Refining a nanobody against a bacterial hydrogenase maturation endopeptidase

The target was a bacterial endopeptidase of the HyaD/HybD family, whose members trim the large subunit of nickel-iron hydrogenases. The site comprised two largely hydrophobic helical stretches and their neighboring loops, which carry several charged residues.

Target sequence: MGHSNIAIFGIGNILLSDDGVGIHAVHKLKDEYTFPESVELIDGGTKGLDLLPLLEGRDKVLIIDAVNFKEAPGTIGAVAGENIPAVLRSKLSVHQIGLPDMLFAARLMKITPPEMCLIGIQPKSMETGTELSDEIKERLDALVKKVLLKLREWGVEPDQSPSPRAETGNGPAGPTFPRPGSHKEANCREDLKDRREKGNKFL

Starting nanobody: QVQLQESGGGLVQAGGSLRLSCVASGRTLSDLGVVWFRQAPGKERKFVAAINEGETIYAESVKGRFTISRDNAKNTVHLQMNSLKPEDTAVYYCHSRDPETGESYWGKGTQVTVSS

A model of the two together, with the target as the first chain:
């Protein structure tokens, strides 16, 4: 089957303002793009370790989450797989189990995908609320664009289709766009986050 | 063919204990990670605990009450469940995956019912 060898996880709590940004990004991707069968978009919520079986058999995994880069709110960064645990040690959200436990369990079970990338955004607010802060709303398109660039690097060209749901006056259109040329190597490296350096990156 | 078989489930009163076992046939478990999941009726399957080579991790809801362990001589992984609560009621499954072949192994499950 080898189907859905690429998984994109949106992580976070939509009841805690910007902590839900990964979920909002996955929903925006689902609403505005058509993906090939090789790609699965997963609303991971706050499920943590319960997501573990969804990592099995994946060649590539992309995680979208609010991350404390210790930068200005709205700063977007990409972190390569081997550096993700170090970045997450600084306690970035109130997830019950969170990404660190899932990644530890994946390593323990020897199911860590060969290629992983965390694309994160520095939150402004984690207070109770269902709305993203204005700062993070303004950056949501940029976050999605970063995800799409990574997918192109992995050889995936989602179509931004014209909306088959135009009758819903408010749903995001399911737009299609022409495929750009080849995928490019947009990598997960620390220089996308400036001087934030602790892990070893060879991107 | 590799098969996992769970045993040790049953009916127990709240506060009680049960010990689940996961036995493999056709494969040595000593070099594989083993995960326990549970699934209550009408609910999603949930992580409980995992073990590989003496390292362990637990769901927050069971930390301090459940202990996962391995008996390599019997090719068995155990889940000791103490201080059981009604919300622990579920079918418990053991799971493993061979990292070399990519094959996944699931048991058929064992029912645990905790009455108040």
């Amino acid at each position: 089957m080898g189907h859905s060898n690429i998984a994109i996880f949106g992580i976070g709590n939509i009841l805690l303002s910007d902590d839900g940004v990964g979920i909002h990004a996955v929903h925006k991707l689902k609403d505005e793009y058509t993906f090939p069968e090789s790609v699965e978009l997963i609303d991971g919520g706050t499920k943590g370790l319960d997501l573990l079986p969804l990592l099995e058999g994946r060649d590539k995994v992309l995680i979208i989450d609010a991350v404390n880069f210790k930068e200005a709110p709205g700063t977007i960064g990409a972190v390569a797989g081997e550096n993700i645990p170090a970045v997450l040690r600084s306690k970035l959200s109130v997830h019950q189990i969170g990404l660190p436990d899932m990644l530890f369990a994946a390593r323990l079970m020897k199911i860590t995908p060969p290629e992983m990338c965390l694309i994160g955004i520095q939150p402004k607010s984690m207070e109770t609320g269902t709305e993203l802060s204005d700062e993070i709303k303004e950056r949501l398109d940029a976050l999605v664009k970063k995800v799409l660039l990574k997918l192109r690097e992995w050889g995936v060209e989602p179509d931004q289709s014209p909306s088959p749901r135009a009758e819903t006056g408010n749903g995001p259109a399911g737009p299609t766009f022409p495929r750009p040329g080849s995928h490019k190597e947009a990598n997960c490296r620390e220089d996308l986050k400036d001087r934030r350096e602790k892990g070893n990156k060879f991107l | 063919q590799v098969q996992l078989q769970e045993s040790g489930g049953g009916l127990v009163q709240a506060g009680g204990s049960l010990r689940l076992s996961c036995v493999a046939s056709g494969r040595t478990l000593s070099d594989l990670g083993v995960v326990w999941f549970r699934q209550a009726p009408g609910k999603e399957r949930k992580f409980v605990a995992a073990i590989n080579e003496g390292e362990t991790i637990y769901a927050e809801s069971v930390k301090g009450r459940f202990t996962i362990s391995r008996d390599n001589a019997k090719n068995t992984v155990h889940l000791q469940m103490n201080s059981l609560k009604p919300e622990d009621t579920a079918v418990y499954y053991c799971h493993s995956r061979d990292p070399e072949t990519g094959e996944s192994y699931w048991g058929k499950g064992t029912q645990v019912t905790v009455s108040s």

All structures and binding effects here came from computation rather than experiment. Numbering runs sequentially along each chain, not by an antibody scheme, and residues belong to the nanobody unless assigned to the target. Each candidate was built from and compared with the template, the best design up to that point.

In the starting template, framework residues Glu44 and Lys46 formed salt bridges with target Lys47 and Asp50, while Phe37 and Phe47 lay against target Pro53, Leu49 and Leu52. The three CDR loops supplied the other contacts.

The first candidate combined Asn52Ser and Glu55Leu in CDR2. Asn52 had rested on target Leu108 and hydrogen-bonded to its backbone, while Glu55 grazed target Phe104 and Leu108. Predicted binding was far weaker. No reliable pose emerged, so neither change could be singled out.

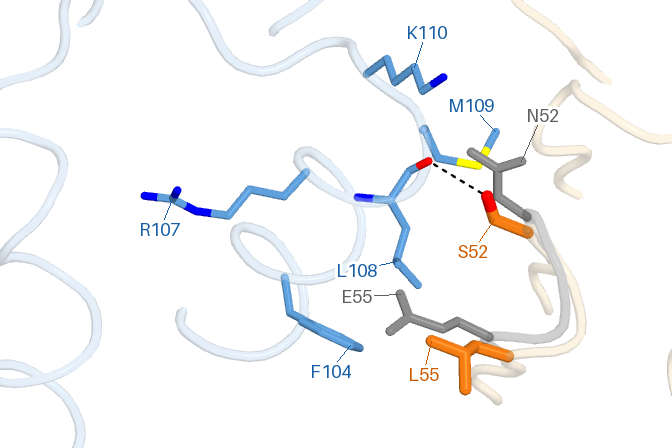
Asn52Ser and Glu55Leu near target Phe104, Leu108 and Met109, with old side chains gray, new ones orange and target residues blue. In every panel, a dashed line is a polar contact in that particular model; the text goes by what most predictions agree on, which may be fewer bonds.

Tyr58Asn and Ala59Ile replaced two CDR2 residues that only brushed target Leu49. This candidate underperformed badly in silico. Its placement was uncertain, and such faint original contacts offered little explanation.

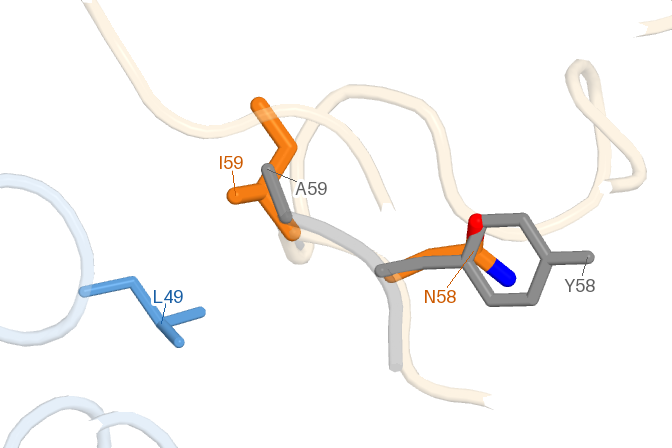
Tyr58Asn and Ala59Ile beside target Leu49.

Next came Gly54Asp, at a residue without lasting target contact, and Glu55Arg, at the edge of target Phe104 and Leu108. The result was a much poorer predicted binder. It had no dependable pose; losing a flexible glycine or reversing a charge may have disturbed CDR2.

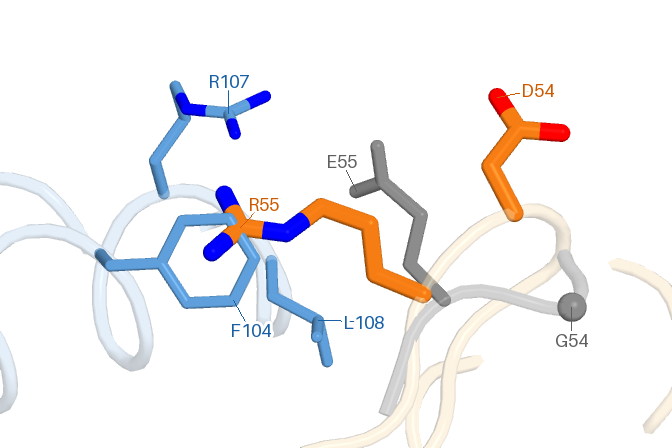
Gly54Asp and Glu55Arg overlaid on the template's pose, near target Phe104, Arg107 and Leu108.

Asn52Asp altered the partner of target Leu108, and Arg97Lys altered a CDR3 residue lying against target Glu56 and Ile111. The pair was predicted to be very harmful. No convincing complex formed in the model, although both replacements resembled the originals in shape or charge.

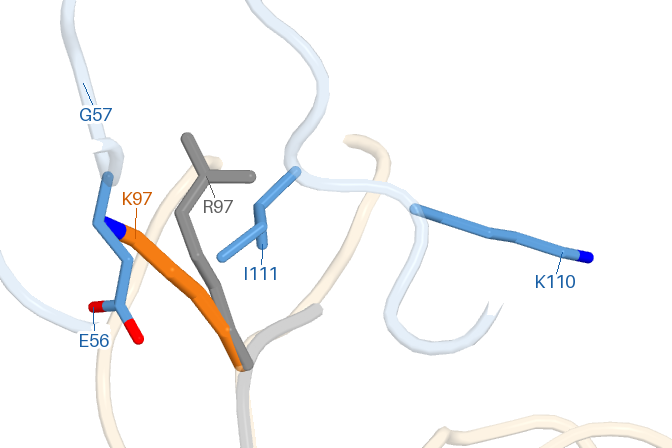
Arg97Lys overlaid on the template's pose, with target Glu56, Gly57, Lys110 and Ile111.

Another candidate joined Thr28Ser, at a CDR1 position with no stable contact, to Arg97Tyr, at the residue touching target Glu56 and Ile111. It was predicted to bind more tightly and became the template. Tyr97 leaned on target Glu56 and hydrogen-bonded to the backbone of target Gly57. The pose shifted: Ala50 and Asn52 met target Met109 and Ile57 met target Leu108, while Val35, Phe47 and Asn52 each gave up a packing contact. Tyrosine's ring and hydroxyl plausibly suited this loop, though Ser28 could have contributed indirectly.

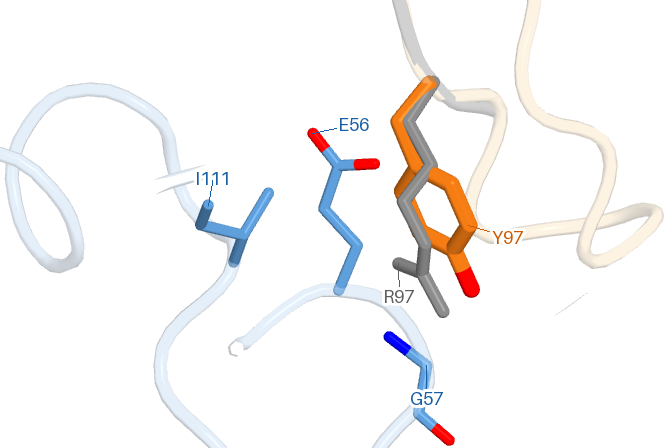
Arg97Tyr near target Glu56, Gly57 and Ile111, with the old nanobody overlaid on the new pose.

Glu55Lys changed a residue skimming target Leu108, while Tyr97Arg removed the ring that engaged target Glu56 and Gly57. The candidate was expected to bind far more weakly. Its pose was unresolved. Since the starting design had accommodated Arg97, the reversion seemed unlikely to be the whole cause.

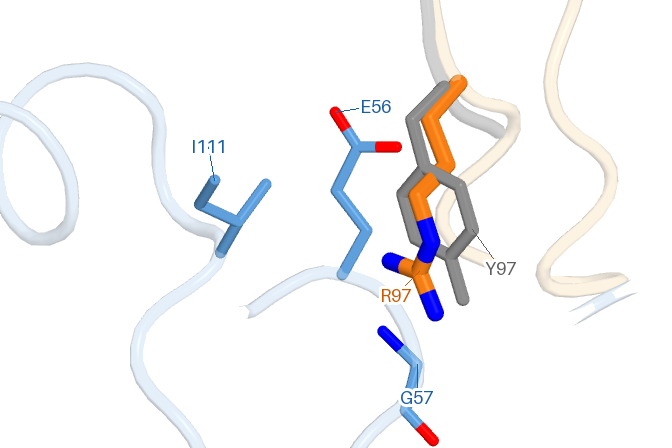
Tyr97Arg overlaid on the template's pose, with target Glu56, Gly57 and Ile111.

Gly33Asp and Asn52Thr both bordered target Met109, which Gly33 grazed and Asn52 pressed against while bonding to target Leu108. In silico, this pair greatly underperformed. No trustworthy pose was found, perhaps because a new charge or a branched side chain fitted badly beside the methionine.

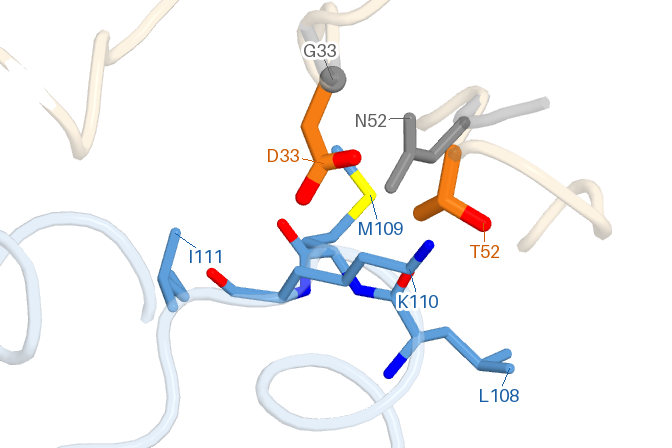
Gly33Asp and Asn52Thr overlaid on the template's pose, near target Leu108, Met109, Lys110 and Ile111.

Ile57Ser shortened a CDR2 side chain resting on target Ala105 and Leu108, and Gly102Ser changed a CDR3 residue with no regular partner. Together they made a far poorer predicted binder. Neither serine held a contact, and nearby packing moved back toward the starting arrangement. Losing isoleucine's hydrophobic cover over the target helix was the likely cost.

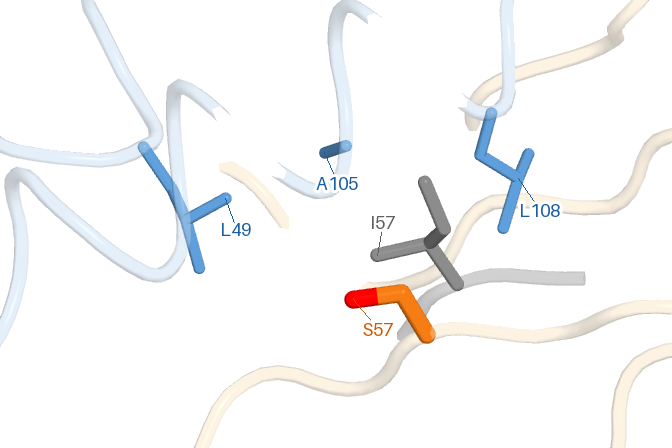
Ile57Ser near target Leu49, Ala105 and Leu108.

Ala50Asp and Asn52His replaced two residues lying on target Met109, the second also bonded to target Leu108. The changes were predicted to be severely harmful. The nanobody could not be placed reliably; burying a carboxylate or crowding in a ring might have been responsible.

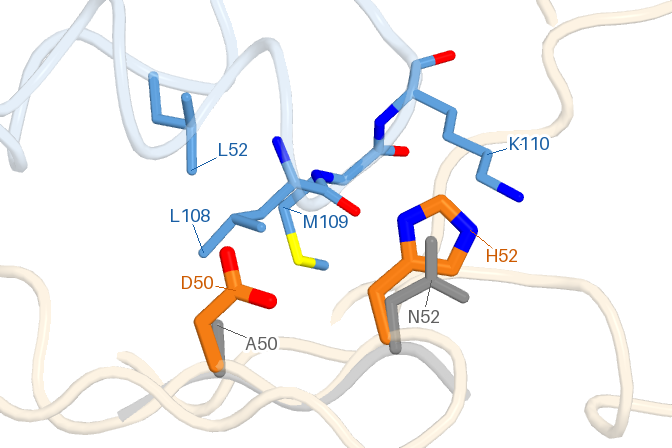
Ala50Asp and Asn52His overlaid on the template's pose, near target Leu52, Leu108 and Met109.

Asn52Pro and Tyr97Phe changed the residues hydrogen-bonded to the backbones of target Leu108 and Gly57. Modelled binding was much weaker. Pro52 lay on target Leu108 and Met109, and Phe97 on target Glu56, Gly57 and Ile111, but both bonds disappeared, despite a new one from Ser104 to target Glu56. The missing hydroxyl or proline's constraint on CDR2 could have explained the drop.

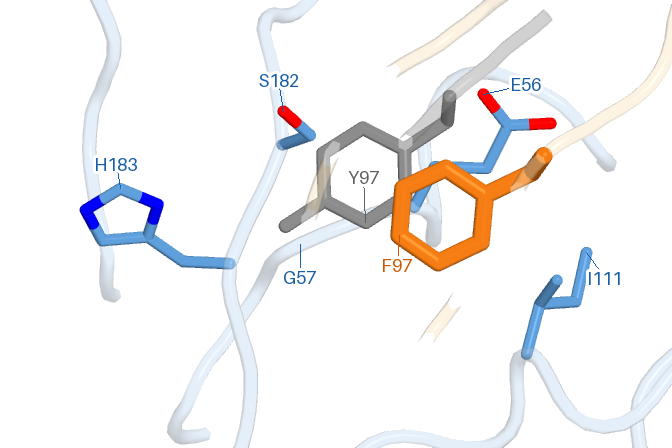
Tyr97Phe with target Glu56, Gly57 and Ile111.

Those same two bonding residues were then changed by Asn52Val and Tyr97Arg. The candidate fell far below the template in silico. With no credible pose, the effect of valine could not be separated from the loss of tyrosine.

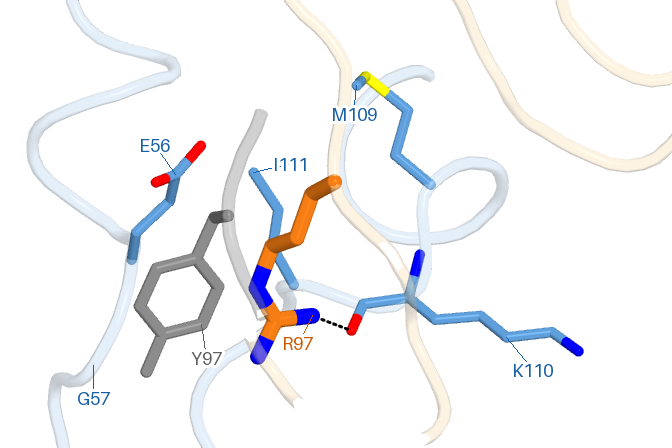
Tyr97Arg with target Glu56, Gly57, Met109 and Ile111.

Val34Gly in CDR1 and Ile51Leu in CDR2 affected residues only marginally touching target Met109. This was a much poorer predicted binder. The pose moved, and Asn52, Ile57 and His95 lost packing against target Met109, Leu108 and Glu56, respectively. The original side chains may have supported the loops from within the nanobody.

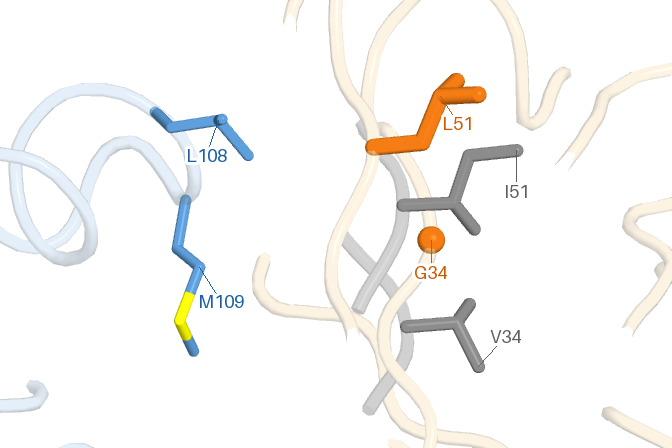
Val34Gly and Ile51Leu near target Leu108 and Met109.

His95Asn replaced a CDR3 residue that both lay against and hydrogen-bonded to target Glu56, alongside Gly102Thr at a position without steady contact. The combination was predicted to bind far more weakly. Asn95 scarcely reached target Glu56, and Thr102 only grazed target Met1. Ser104 gained a bond to target Glu56, but apparently could not substitute for histidine's reach and flat ring.

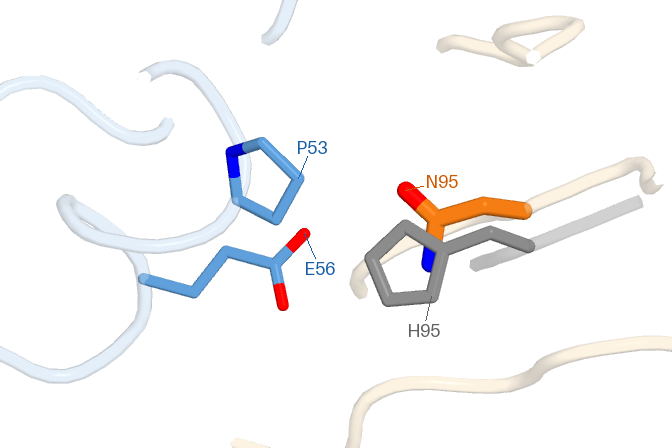
His95Asn beside target Pro53 and Glu56.

Ile51Phe enlarged a residue brushing target Met109, and Tyr97Met replaced the partner of target Glu56 and Gly57. The candidate underperformed in silico. Phe51 remained peripheral, and packing around target Met109 rearranged. Met97 touched target Glu56 and Ile111 but made no backbone bond, again suggesting a role for tyrosine's hydroxyl.

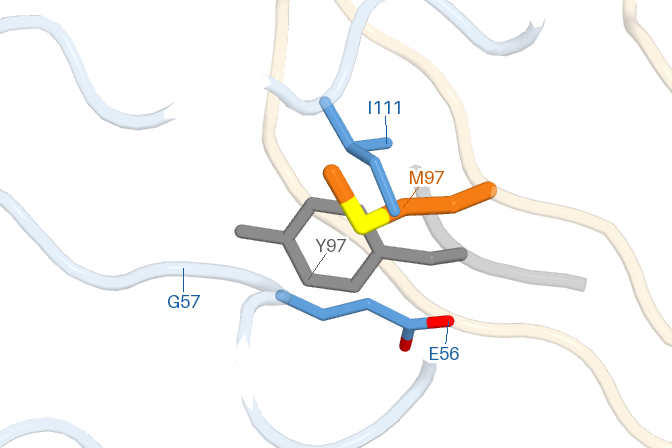
Tyr97Met with target Glu56, Gly57 and Ile111.

Ser28Thr and Gly102Leu changed two residues lacking consistent target contact. They were predicted to be harmful. Neither new side chain engaged the target, so the contacts left this result unexplained.

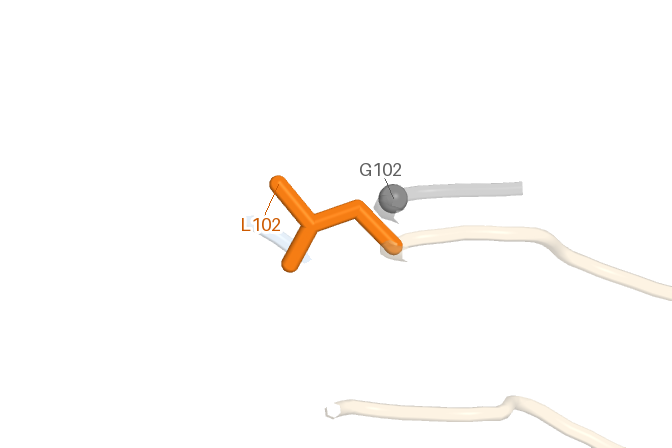
Gly102Leu, with no target residue close enough to be drawn.

Asn52Ala trimmed the residue bonded to target Leu108 and resting on target Met109, while Gly102Arg lengthened one without a steady partner. This candidate outperformed the template in silico and replaced it. Ala52 nestled against target Leu108 and Met109, and Arg102 formed a salt bridge with target Asp59. Val35 took over from Ala50 on target Met109, while Phe47 and Pro99 regained target Leu52 and Lys110. Asparagine's hydrogen bond was evidently dispensable here. Compact nonpolar packing and the new charge pair may both have helped, but neither change was tested alone.

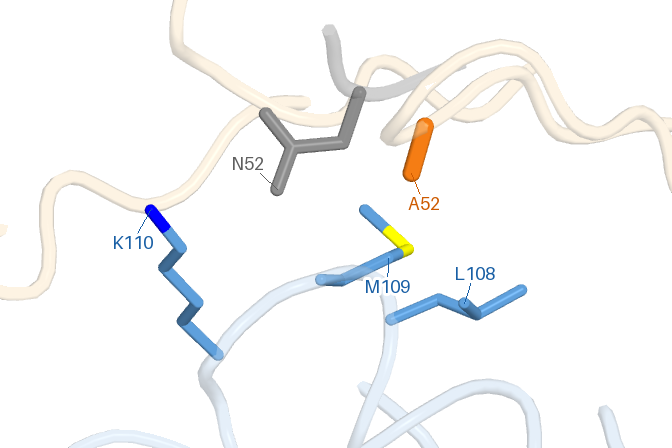
Asn52Ala near target Leu108, Met109 and Lys110.

That candidate was the best overall. Carrying Thr28Ser, Asn52Ala, Arg97Tyr and Gly102Arg, it was predicted to bind far more tightly than the starting nanobody, with a confidently modelled interface.

Final nanobody: QVQLQESGGGLVQAGGSLRLSCVASGRSLSDLGVVWFRQAPGKERKFVAAIAEGETIYAESVKGRFTISRDNAKNTVHLQMNSLKPEDTAVYYCHSYDPETRESYWGKGTQVTVSS

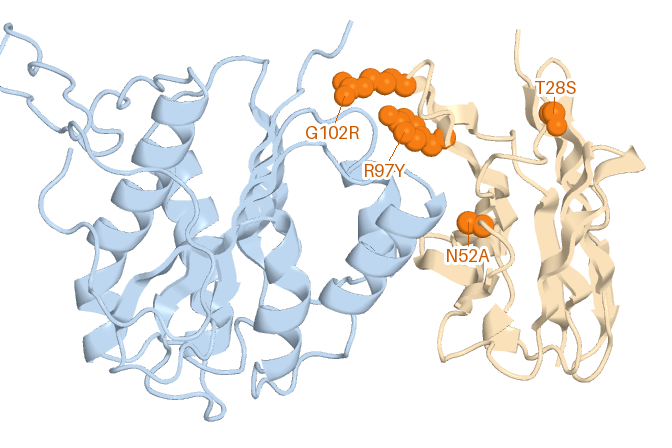
The whole final complex, with the target pale blue, the nanobody pale orange and side chains differing from the start as orange spheres.

For this target, the predictions favored nonpolar cover over the helices: Ile57 on target Phe104 and Ala105, Val35 and a small Ala52 around target Leu108 and Met109, and aromatic Phe37, Phe47 and Trp106 over target Leu49, Leu52 and Pro53. The loop at target Glu56 and Gly57 was best served by side chains that both packed and hydrogen-bonded, His95 and Tyr97, supported by Ser104. Complementary charges completed the interface, with Glu44, Lys46, Glu53 and Arg102 meeting target Lys47, Asp50, Lys110 and Asp59, respectively.

The predictions disfavored shrinking Ile57 or His95, losing the Tyr97 hydroxyl, placing acids or bulk beside target Met109, and altering lightly contacting residues such as Val34, Ile51 and Glu55. Because every candidate carried two changes, these preferences remained inferences from pairs.